# Reshaping a nanobody against an archaeal UPF0147 protein

The surface this nanobody covers is built from two helical stretches and the loop between them, mixing greasy patches and small residues with charged side chains. It belongs to our target, a UPF0147 family protein from Archaea.

The target sequence: MKAEQLNPLADVITVLGDIASDQNVPRNVRARMQGLLSRMQSPAEQSVKVHDAHNALDEVSGDINLDPFTRTQVYSAISMLEKLQ

The starting nanobody: QVQLVESGGGLVQPGGSLRLSCAASGFTLSKATMAWFRQAPGKEREGVSWLGPFIDRTTYVDSVKDRFTISRHNANNTVYLQMNMLKPEDTAIYYCAAEVFDESSDGYELYDYWGQGTQVTVSS

This is the structural model for those sequences.
Amino acid sequence: MKAEQLNPLADVITVLGDIASDQNVPRNVRARMQGLLSRMQSPAEQSVKVHDAHNALDEVSGDINLDPFTRTQVYSAISMLEKLQ
Amino acid sequence: QVQLVESGGGLVQPGGSLRLSCAASGFTLSKATMAWFRQAPGKEREGVSWLGPFIDRTTYVDSVKDRFTISRHNANNTVYLQMNMLKPEDTAIYYCAAEVFDESSDGYELYDYWGQGTQVTVSS
């Protein structure tokens, strides 16, 4: 239990990094993911980071220009965050 | 000021190797997407390799997979492109590029920066 809670954001960060570096992802989405990744590296509390990430990904999920693969990645990251609430 | 300075280009025989360097300044290297592009005479500039922010995800165009390796060396604030098994088709001016985001904008703006380029010529 404690080990999982000590590394709960690692999988989310990996997904965000995949999106941020994928050249098929629209530039505005890559920028948002780069910004979120930067904030996830800060010393902020986990609950703050979880809410921040969830809000950012909710905004991105509404972008009509995402291809199906990227949209699946976004929903997967949201699902991971919901388990941390 | 953001600056990108490439070096390491030159003339090499087919099958040879070169390592390109991109010395970066004016931003935190690990926070940006770093990339190499190339432009052959009479052709459009094309992406070659990318190194993603923070987790260092590497991506390559299919034509260079298994031959080129992008890497970062934090002590020198430098990105490298190791190019092996070079082919005449790899002849081009190679450019280092960075996508750097501006946290101060509501839209999370990305700004592109480019080096001046370094010539790679692969000639039999």
């Amino acid at each position: 239990m404690k080990a999982e809670q000590l590394n709960p954001l690692a999988d989310v960060i990996t997904v965000l990094g995949d999106i941020a570096s994928d050249q098929n992802v629209p530039r505005n989405v890559r920028a948002r993911m780069q910004g979120l990744l930067s904030r996830m590296q800060s010393p902020a509390e986990q609950s703050v980071k979880v809410h921040d990430a969830h809000n950012a990904l909710d905004e991105v999920s509404g972008d009509i220009n995402l291809d199906p693969f990227t949209r699946t990645q976004v929903y997967s990251a949201i699902s991971m965050l919901e388990k941390l609430q | 000021q953001v600056q990108l300075v490439e070096s390491g280009g030159g003339l090499v025989q087919p099958g040879g190797s070169l390592r390109l360097s991109c010395a970066a300044s004016g931003f935190t290297l690990s926070k940006a997407t770093m990339a190499w592009f190339r432009q052959a005479p009479g052709k459009e500039r094309e992406g070659v390799s990318w190194l993603g922010p923070f987790i260092d995800r590497t991506t390559y165009v299919d034509s260079v997979k298994d031959r080129f390796t992008i890497s970062r060396h934090n002590a020198n604030n430098t990105v490298y492109l190791q190019m092996n098994m070079l082919k005449p088709e790899d002849t081009a001016i190679y450019y280092c590029a960075a996508e750097v985001f501006d946290e101060s904008s509501d839209g999370y703006e990305l700004y592109d920066y480019w080096g001046q380029g370094t010539q790679v010529t692969v000639s039999s």

Positions run sequentially along each chain, without an antibody numbering scheme. All structures and outcomes here are computed predictions about the interface, not measurements.

The binder's CDR2 loop rests W50, P53, F54 and I55 on the target and pairs R57 with the target's D18. Its CDR3 adds F101, L110 and three acidic residues. Each variant is built on the baseline, the best design so far, and compared with it.

## F to Y at position 54, T to S at position 59

Is binding lower or higher after these two changes? Neither; it is predicted to be essentially the same. Tyrosine keeps the ring that F54 lays against the target's L37, S38 and Q41. Binder position 59 makes no lasting contact either way. The baseline stays.

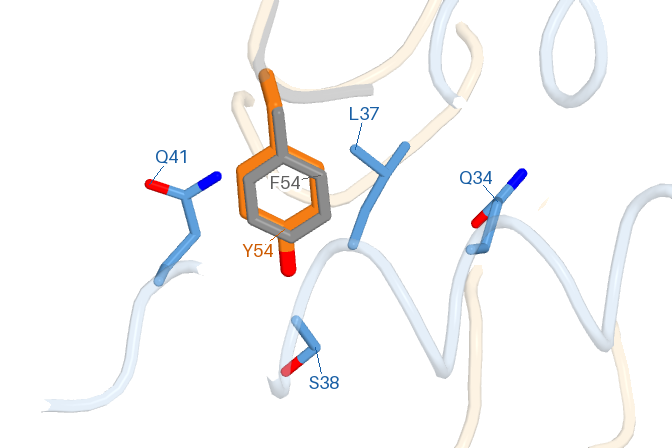
F to Y at position 54 near target Q34, L37, S38 and Q41, with the old side chain gray, the new orange and the target blue. In every panel, a dashed line is a polar contact in that particular model; the text counts only contacts that most of the models share.

## T to S at position 59

Does serine at 59, on its own, damage binding? It doesn't; modelled binding is stable. Neither residue holds on to the target, so trimming a methyl group plausibly costs nothing. We keep threonine.

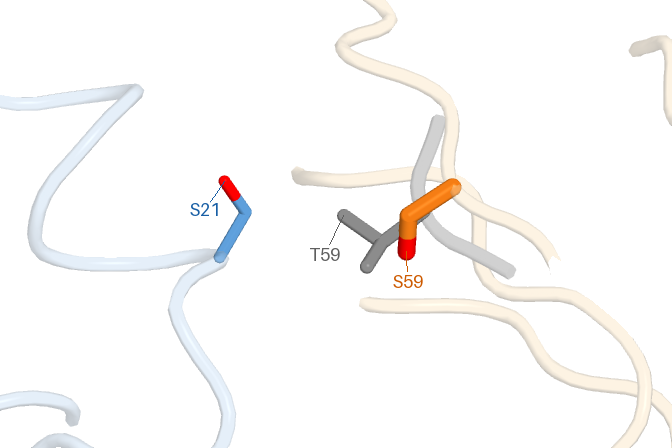
T to S at position 59, with target S21.

## F to N at position 101

Would asparagine at 101 count as affinity-maturing? No, it sharply erodes predicted affinity. F101 covers the target's Q34 and G35, where glycine's lack of a side chain leaves room for a flat ring. Small, polar asparagine probably cannot fill that space. The variant has no reliable docked position and is dropped.

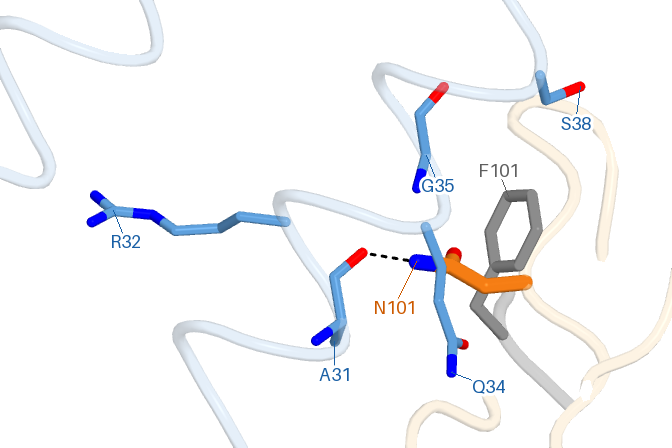
F to N at position 101, with target A31, Q34 and G35.

## P to T at position 53, F to Y at 101, L to F at 110

How do these three changes affect binding? Negatively, the prediction says. All replace packing residues: P53 meets the target's A20 and Q34, F101 meets Q34 and G35, and L110 meets R27, R30 and A31. The new arrangement is uncertain and no single change can be blamed, so the baseline holds.

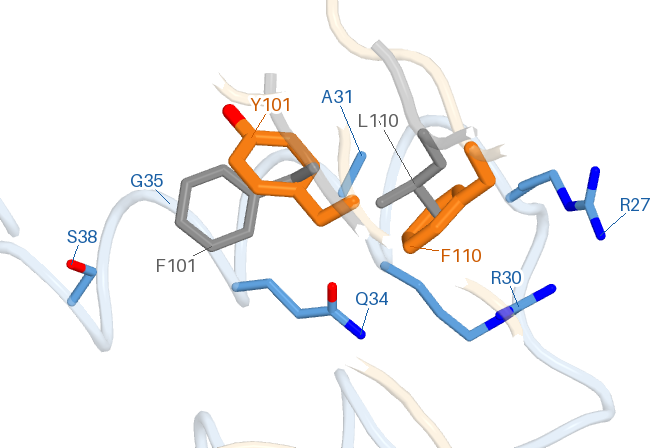
L to F at 110 and F to Y at 101, with target R27, R30, A31, Q34 and G35.

## G to M at position 52, I to R at 55, Y to F at 111

Does this trio improve affinity? No, predicted affinity drops steeply. I55 sits on the target's T14 and G17, while G52 just grazes S21 and Y111 grazes R27. Long methionine might crowd the helix, or charged arginine might suit the isoleucine's spot poorly, but without a trustworthy placement these remain guesses. None is kept.

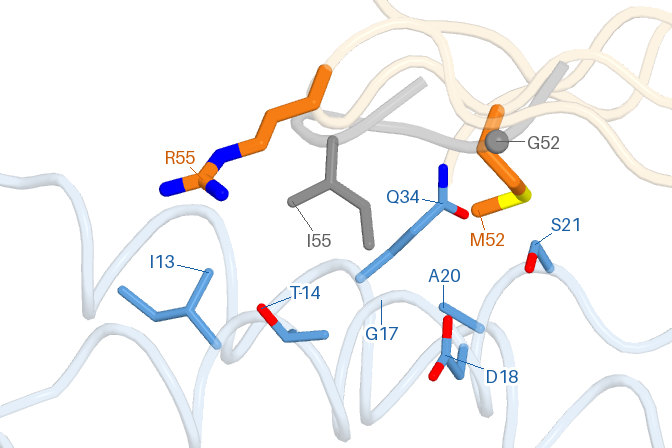
I to R at 55 and G to M at 52, with target T14, G17 and S21.

## F to S at position 54

Is binding lower or higher with serine at 54? Lower, as modelled. Serine is probably too short and polar to replace a ring spanning the target's L37, S38 and Q41, though its own contacts are unresolved. Phenylalanine stays.

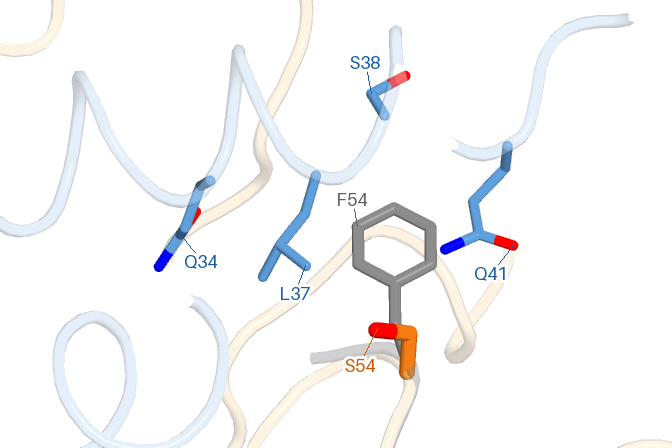
F to S at position 54, overlaid on the baseline pose, with target L37, S38 and Q41.

## F to Y at position 54

Does tyrosine at 54, by itself, damage binding? It doesn't; computed binding holds steady. Y54 covers the same target residues as F54: L37, S38 and Q41. Set beside serine, this suggests that the ring matters and the hydroxyl adds little. The baseline is unchanged.

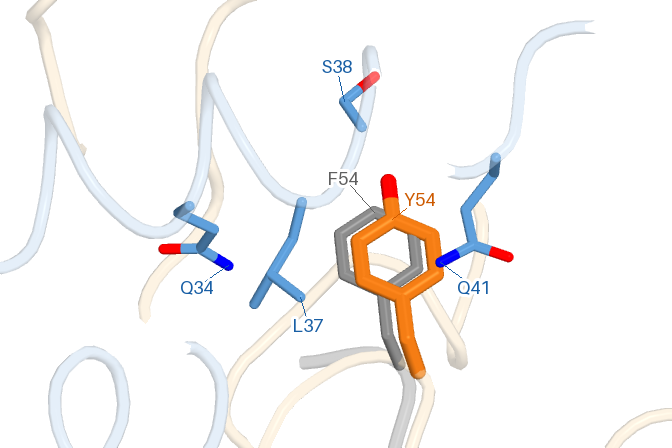
F to Y at position 54, with target L37, S38 and Q41.

## W to T at position 50, F to R at 54

Would this pair mature affinity? No, predicted affinity falls a long way. Two aromatics go at once: W50 from the target's loop residue Q23, and F54 from the patch around L37. Lost packing is a likely cause, but the variant cannot be placed with confidence and the two effects cannot be separated. Both rings stay.

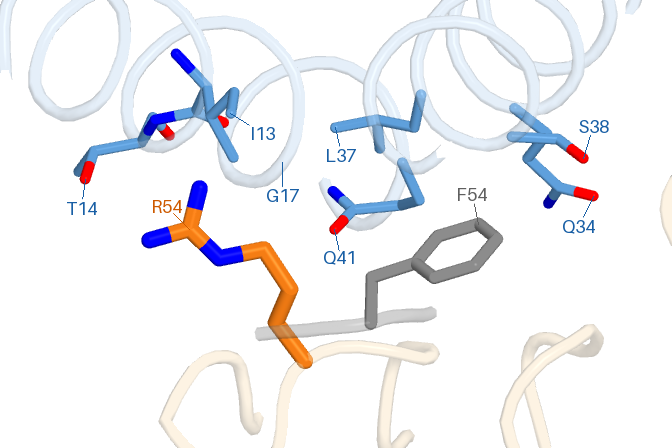
F to R at position 54, overlaid on the baseline pose, with target L37, S38 and Q41.

## E to L at position 99, E to N at 103, D to S at 112

What is the impact of these CDR3 changes on binding? Strongly negative, in the prediction. In the baseline, E99 forms salt bridges with the target's R27 and R30, D112 with R27, and E103 hydrogen-bonds to S38. Neutral replacements cannot balance those arginines, which may explain the decline. No dependable pose emerges, and the acids remain.

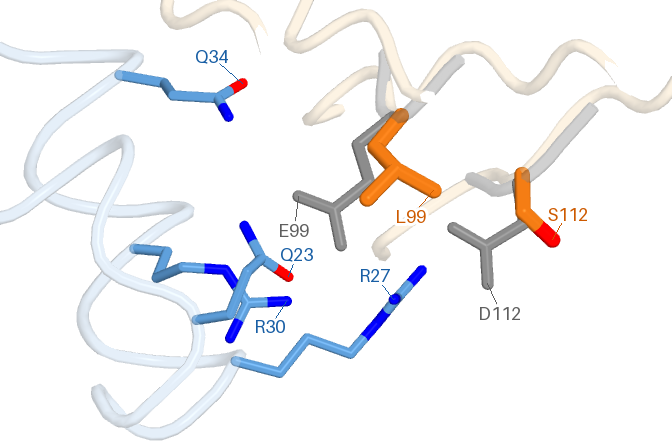
E to L at 99 and D to S at 112, overlaid on the baseline pose, with target R27 and R30.

## K to R at position 31, D to I at 112

Do these two changes improve affinity? No, modelled affinity drops. K31, in CDR1, only brushes the target's Q34 and S38, whereas D112 pairs with R27. Isoleucine cannot form that salt bridge, making it the likelier culprit, although the pose is uncertain and the arginine may contribute. Neither is adopted.

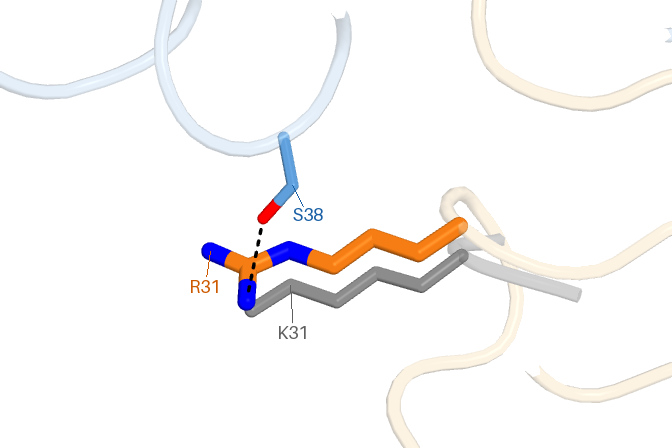
K to R at position 31, with target S38.

## R to N at position 57

Is binding lower or higher with asparagine at 57? Neither; the prediction is about level. R57's salt bridge to the target's D18 gives way to hydrogen bonds with D18, S21 and the backbone of G17. These neutral bonds apparently make up for the lost charge pair. The baseline keeps R57.

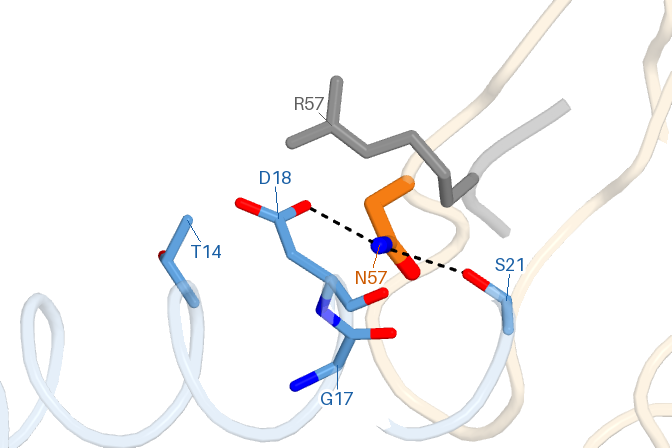
R to N at position 57, with target G17, D18 and S21.

## R to Y at position 57, S to D at 104

Does this pairing damage binding? It does; predicted binding suffers. Asparagine has shown that the charge facing the target's D18 is replaceable, so tyrosine's bulk may be the trouble. The new acid at 104, where serine has no stable contact, could also matter. The docking is too uncertain to decide, and both are discarded.

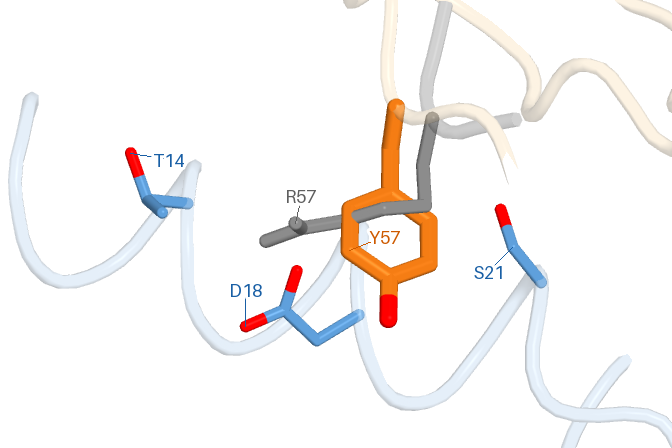
R to Y at position 57, with target T14, D18 and S21.

## Y to W at position 111

Would tryptophan at 111 be affinity-maturing? No, computed affinity stays flat. Both rings only skim the target's R27, so the extra surface seems to go unused. Tyrosine stays.

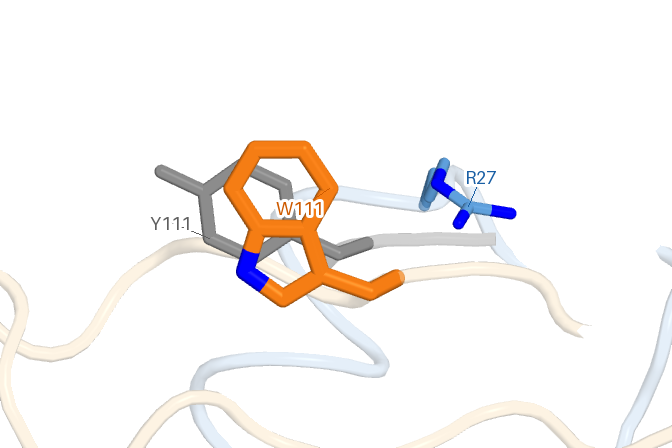
Y to W at position 111, with target R27.

## G to T at position 52, E to D at 103

How much do these two changes affect binding? Negligibly, by the prediction. Where glycine hardly reaches the target, T52 nestles against its G17 and S21 and hydrogen-bonds to S21. But the binder's I55 loses contact with G17, and the shorter D103 gives up the bond to S38. Gains and losses may cancel; the baseline stands.

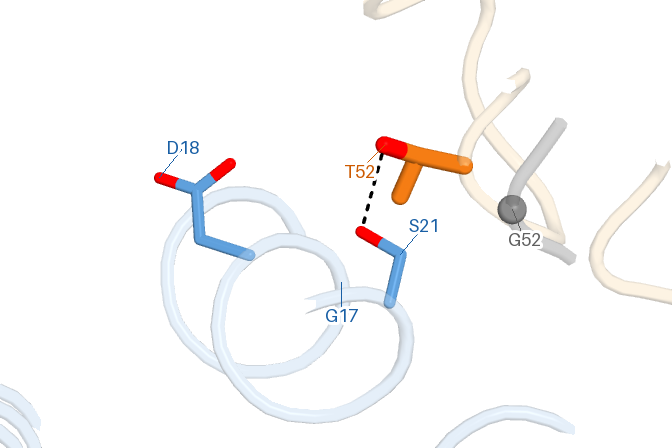
G to T at position 52, with target G17, D18 and S21.

## F to W at position 101

Does tryptophan at 101 improve affinity? No, modelled affinity is steady. The larger ring still covers the target's Q34 and G35 and now reaches S38. The site appears to welcome an aromatic without rewarding extra size, and F101 remains.

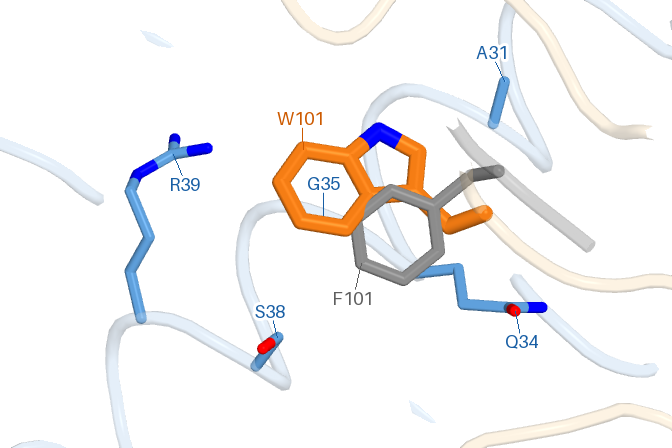
F to W at position 101, with target Q34, G35 and S38.

## R to K at position 57, Y to R at 108

Is binding lower or higher after this pair? Higher, as predicted. K57 preserves the salt bridge to the target's D18 and also packs against that residue. Position 108 goes from lightly touching the target's A31 and R39 to putting a positive charge near R32, normally unfavorable. Lysine's fit is the more appealing explanation, but neither change is tested alone. Both enter the baseline.

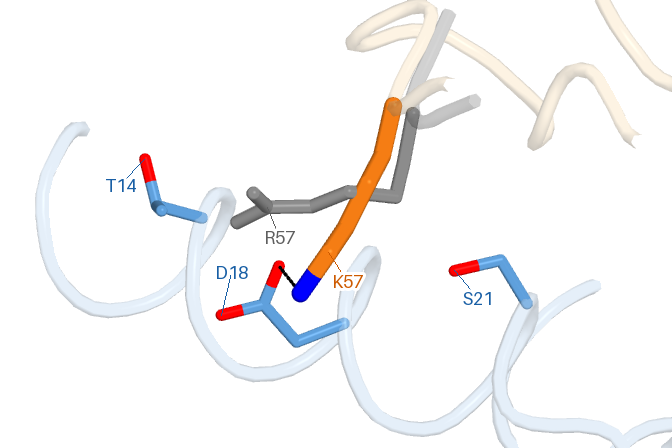
R to K at position 57, with target T14, D18 and S21.

## K to S at position 31

Does serine at 31 damage binding? It doesn't; predicted binding improves. Lysine makes only glancing contact with the target's Q34 and S38, while S31 hydrogen-bonds to Q34 through the backbone. Elsewhere, the binder's T33 loses its bond to Q34, and R108 gains a salt bridge with the target's E59. A smaller residue may let the loops settle more comfortably. S31 joins the baseline.

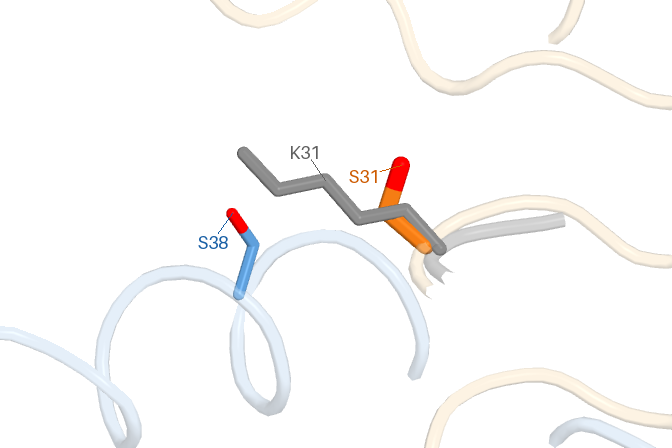
K to S at position 31, with target S38.

## F to Y at position 101, R to Y at 108

Would these two tyrosines mature affinity? No, predicted affinity stays flat. Y101 covers the target's Q34 and G35 as phenylalanine does. Y108 still leans on the target's R32, shedding both the charge repulsion there and the salt bridge to E59, perhaps an even trade. Neither is carried forward.

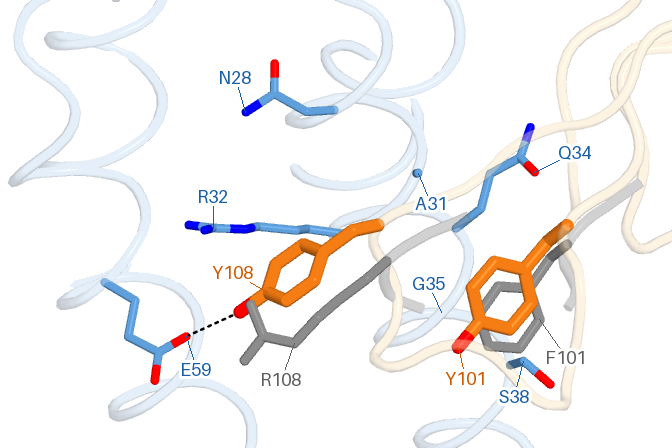
F to Y at 101 and R to Y at 108, with target R32, Q34, G35 and E59.

## D to S at position 102, R to Q at 108, Y to E at 111

What is the impact of this trio on binding? Positive, according to the prediction. Q108 trades arginine's packing and repulsion at the target's R32, and its bridge to E59, for light contact with A31, R32 and G35. The binder's F101 gains packing on A31. Position 102 stays clear of the target, and E111 still only skims R27, though its charge could suit that basic neighborhood. The contacts do not single out a cause. All three are kept.

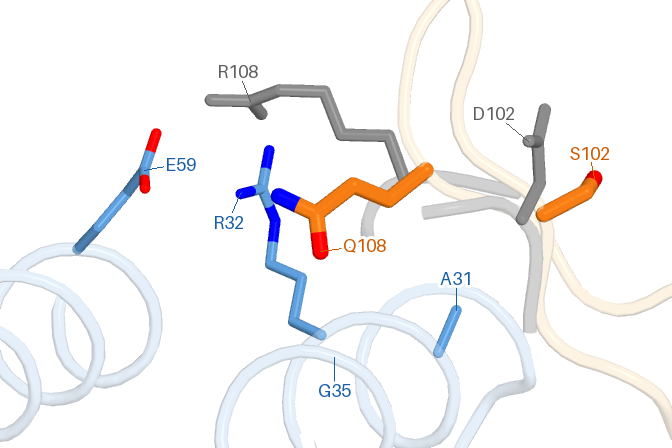
R to Q at 108 and D to S at 102, with target A31, R32, G35 and E59.

## What this target wants

That last variant is the best overall, with a confidently modelled interface and predicted binding far better than the start. It carries S31, K57, S102, Q108 and E111.

The final sequence: QVQLVESGGGLVQPGGSLRLSCAASGFTLSSATMAWFRQAPGKEREGVSWLGPFIDKTTYVDSVKDRFTISRHNANNTVYLQMNMLKPEDTAIYYCAAEVFSESSDGQELEDYWGQGTQVTVSS

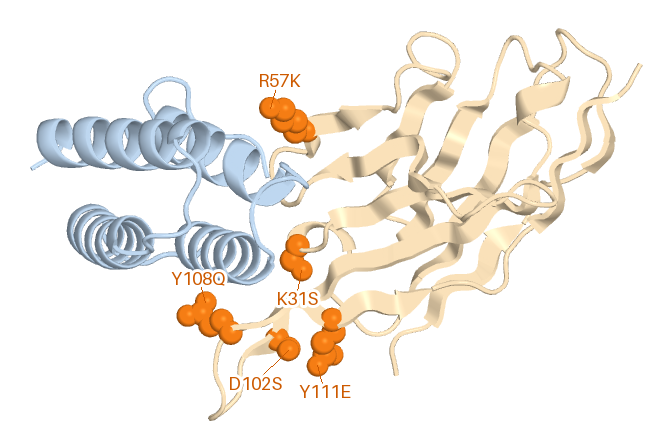
The final complex, with the target pale blue, the binder pale orange and side chains that differ from the start as orange spheres.

The predictions favor aromatic rings at two binder positions: F or Y at 54, over the target's L37, S38 and Q41, and F, Y or W at 101, over Q34 and G35. Serine at 54 and asparagine at 101 both fare badly. W50, P53, I55 and L110 complete the packing and look worth preserving, though each is changed only in combination.

Among polar contacts, the predictions favor acids at binder positions 99 and 112, facing the target's R27 and R30, again on evidence from combined changes. Opposite the target's D18, position 57 accepts a positive charge or a compact hydrogen bonder, with lysine in the best design. Small serine is preferred to lysine at 31, while 108 and 111 allow varied side chains. What the predictions argue against is stripping the rings, neutralizing the acids that face the arginines, or assuming that more contact means tighter binding.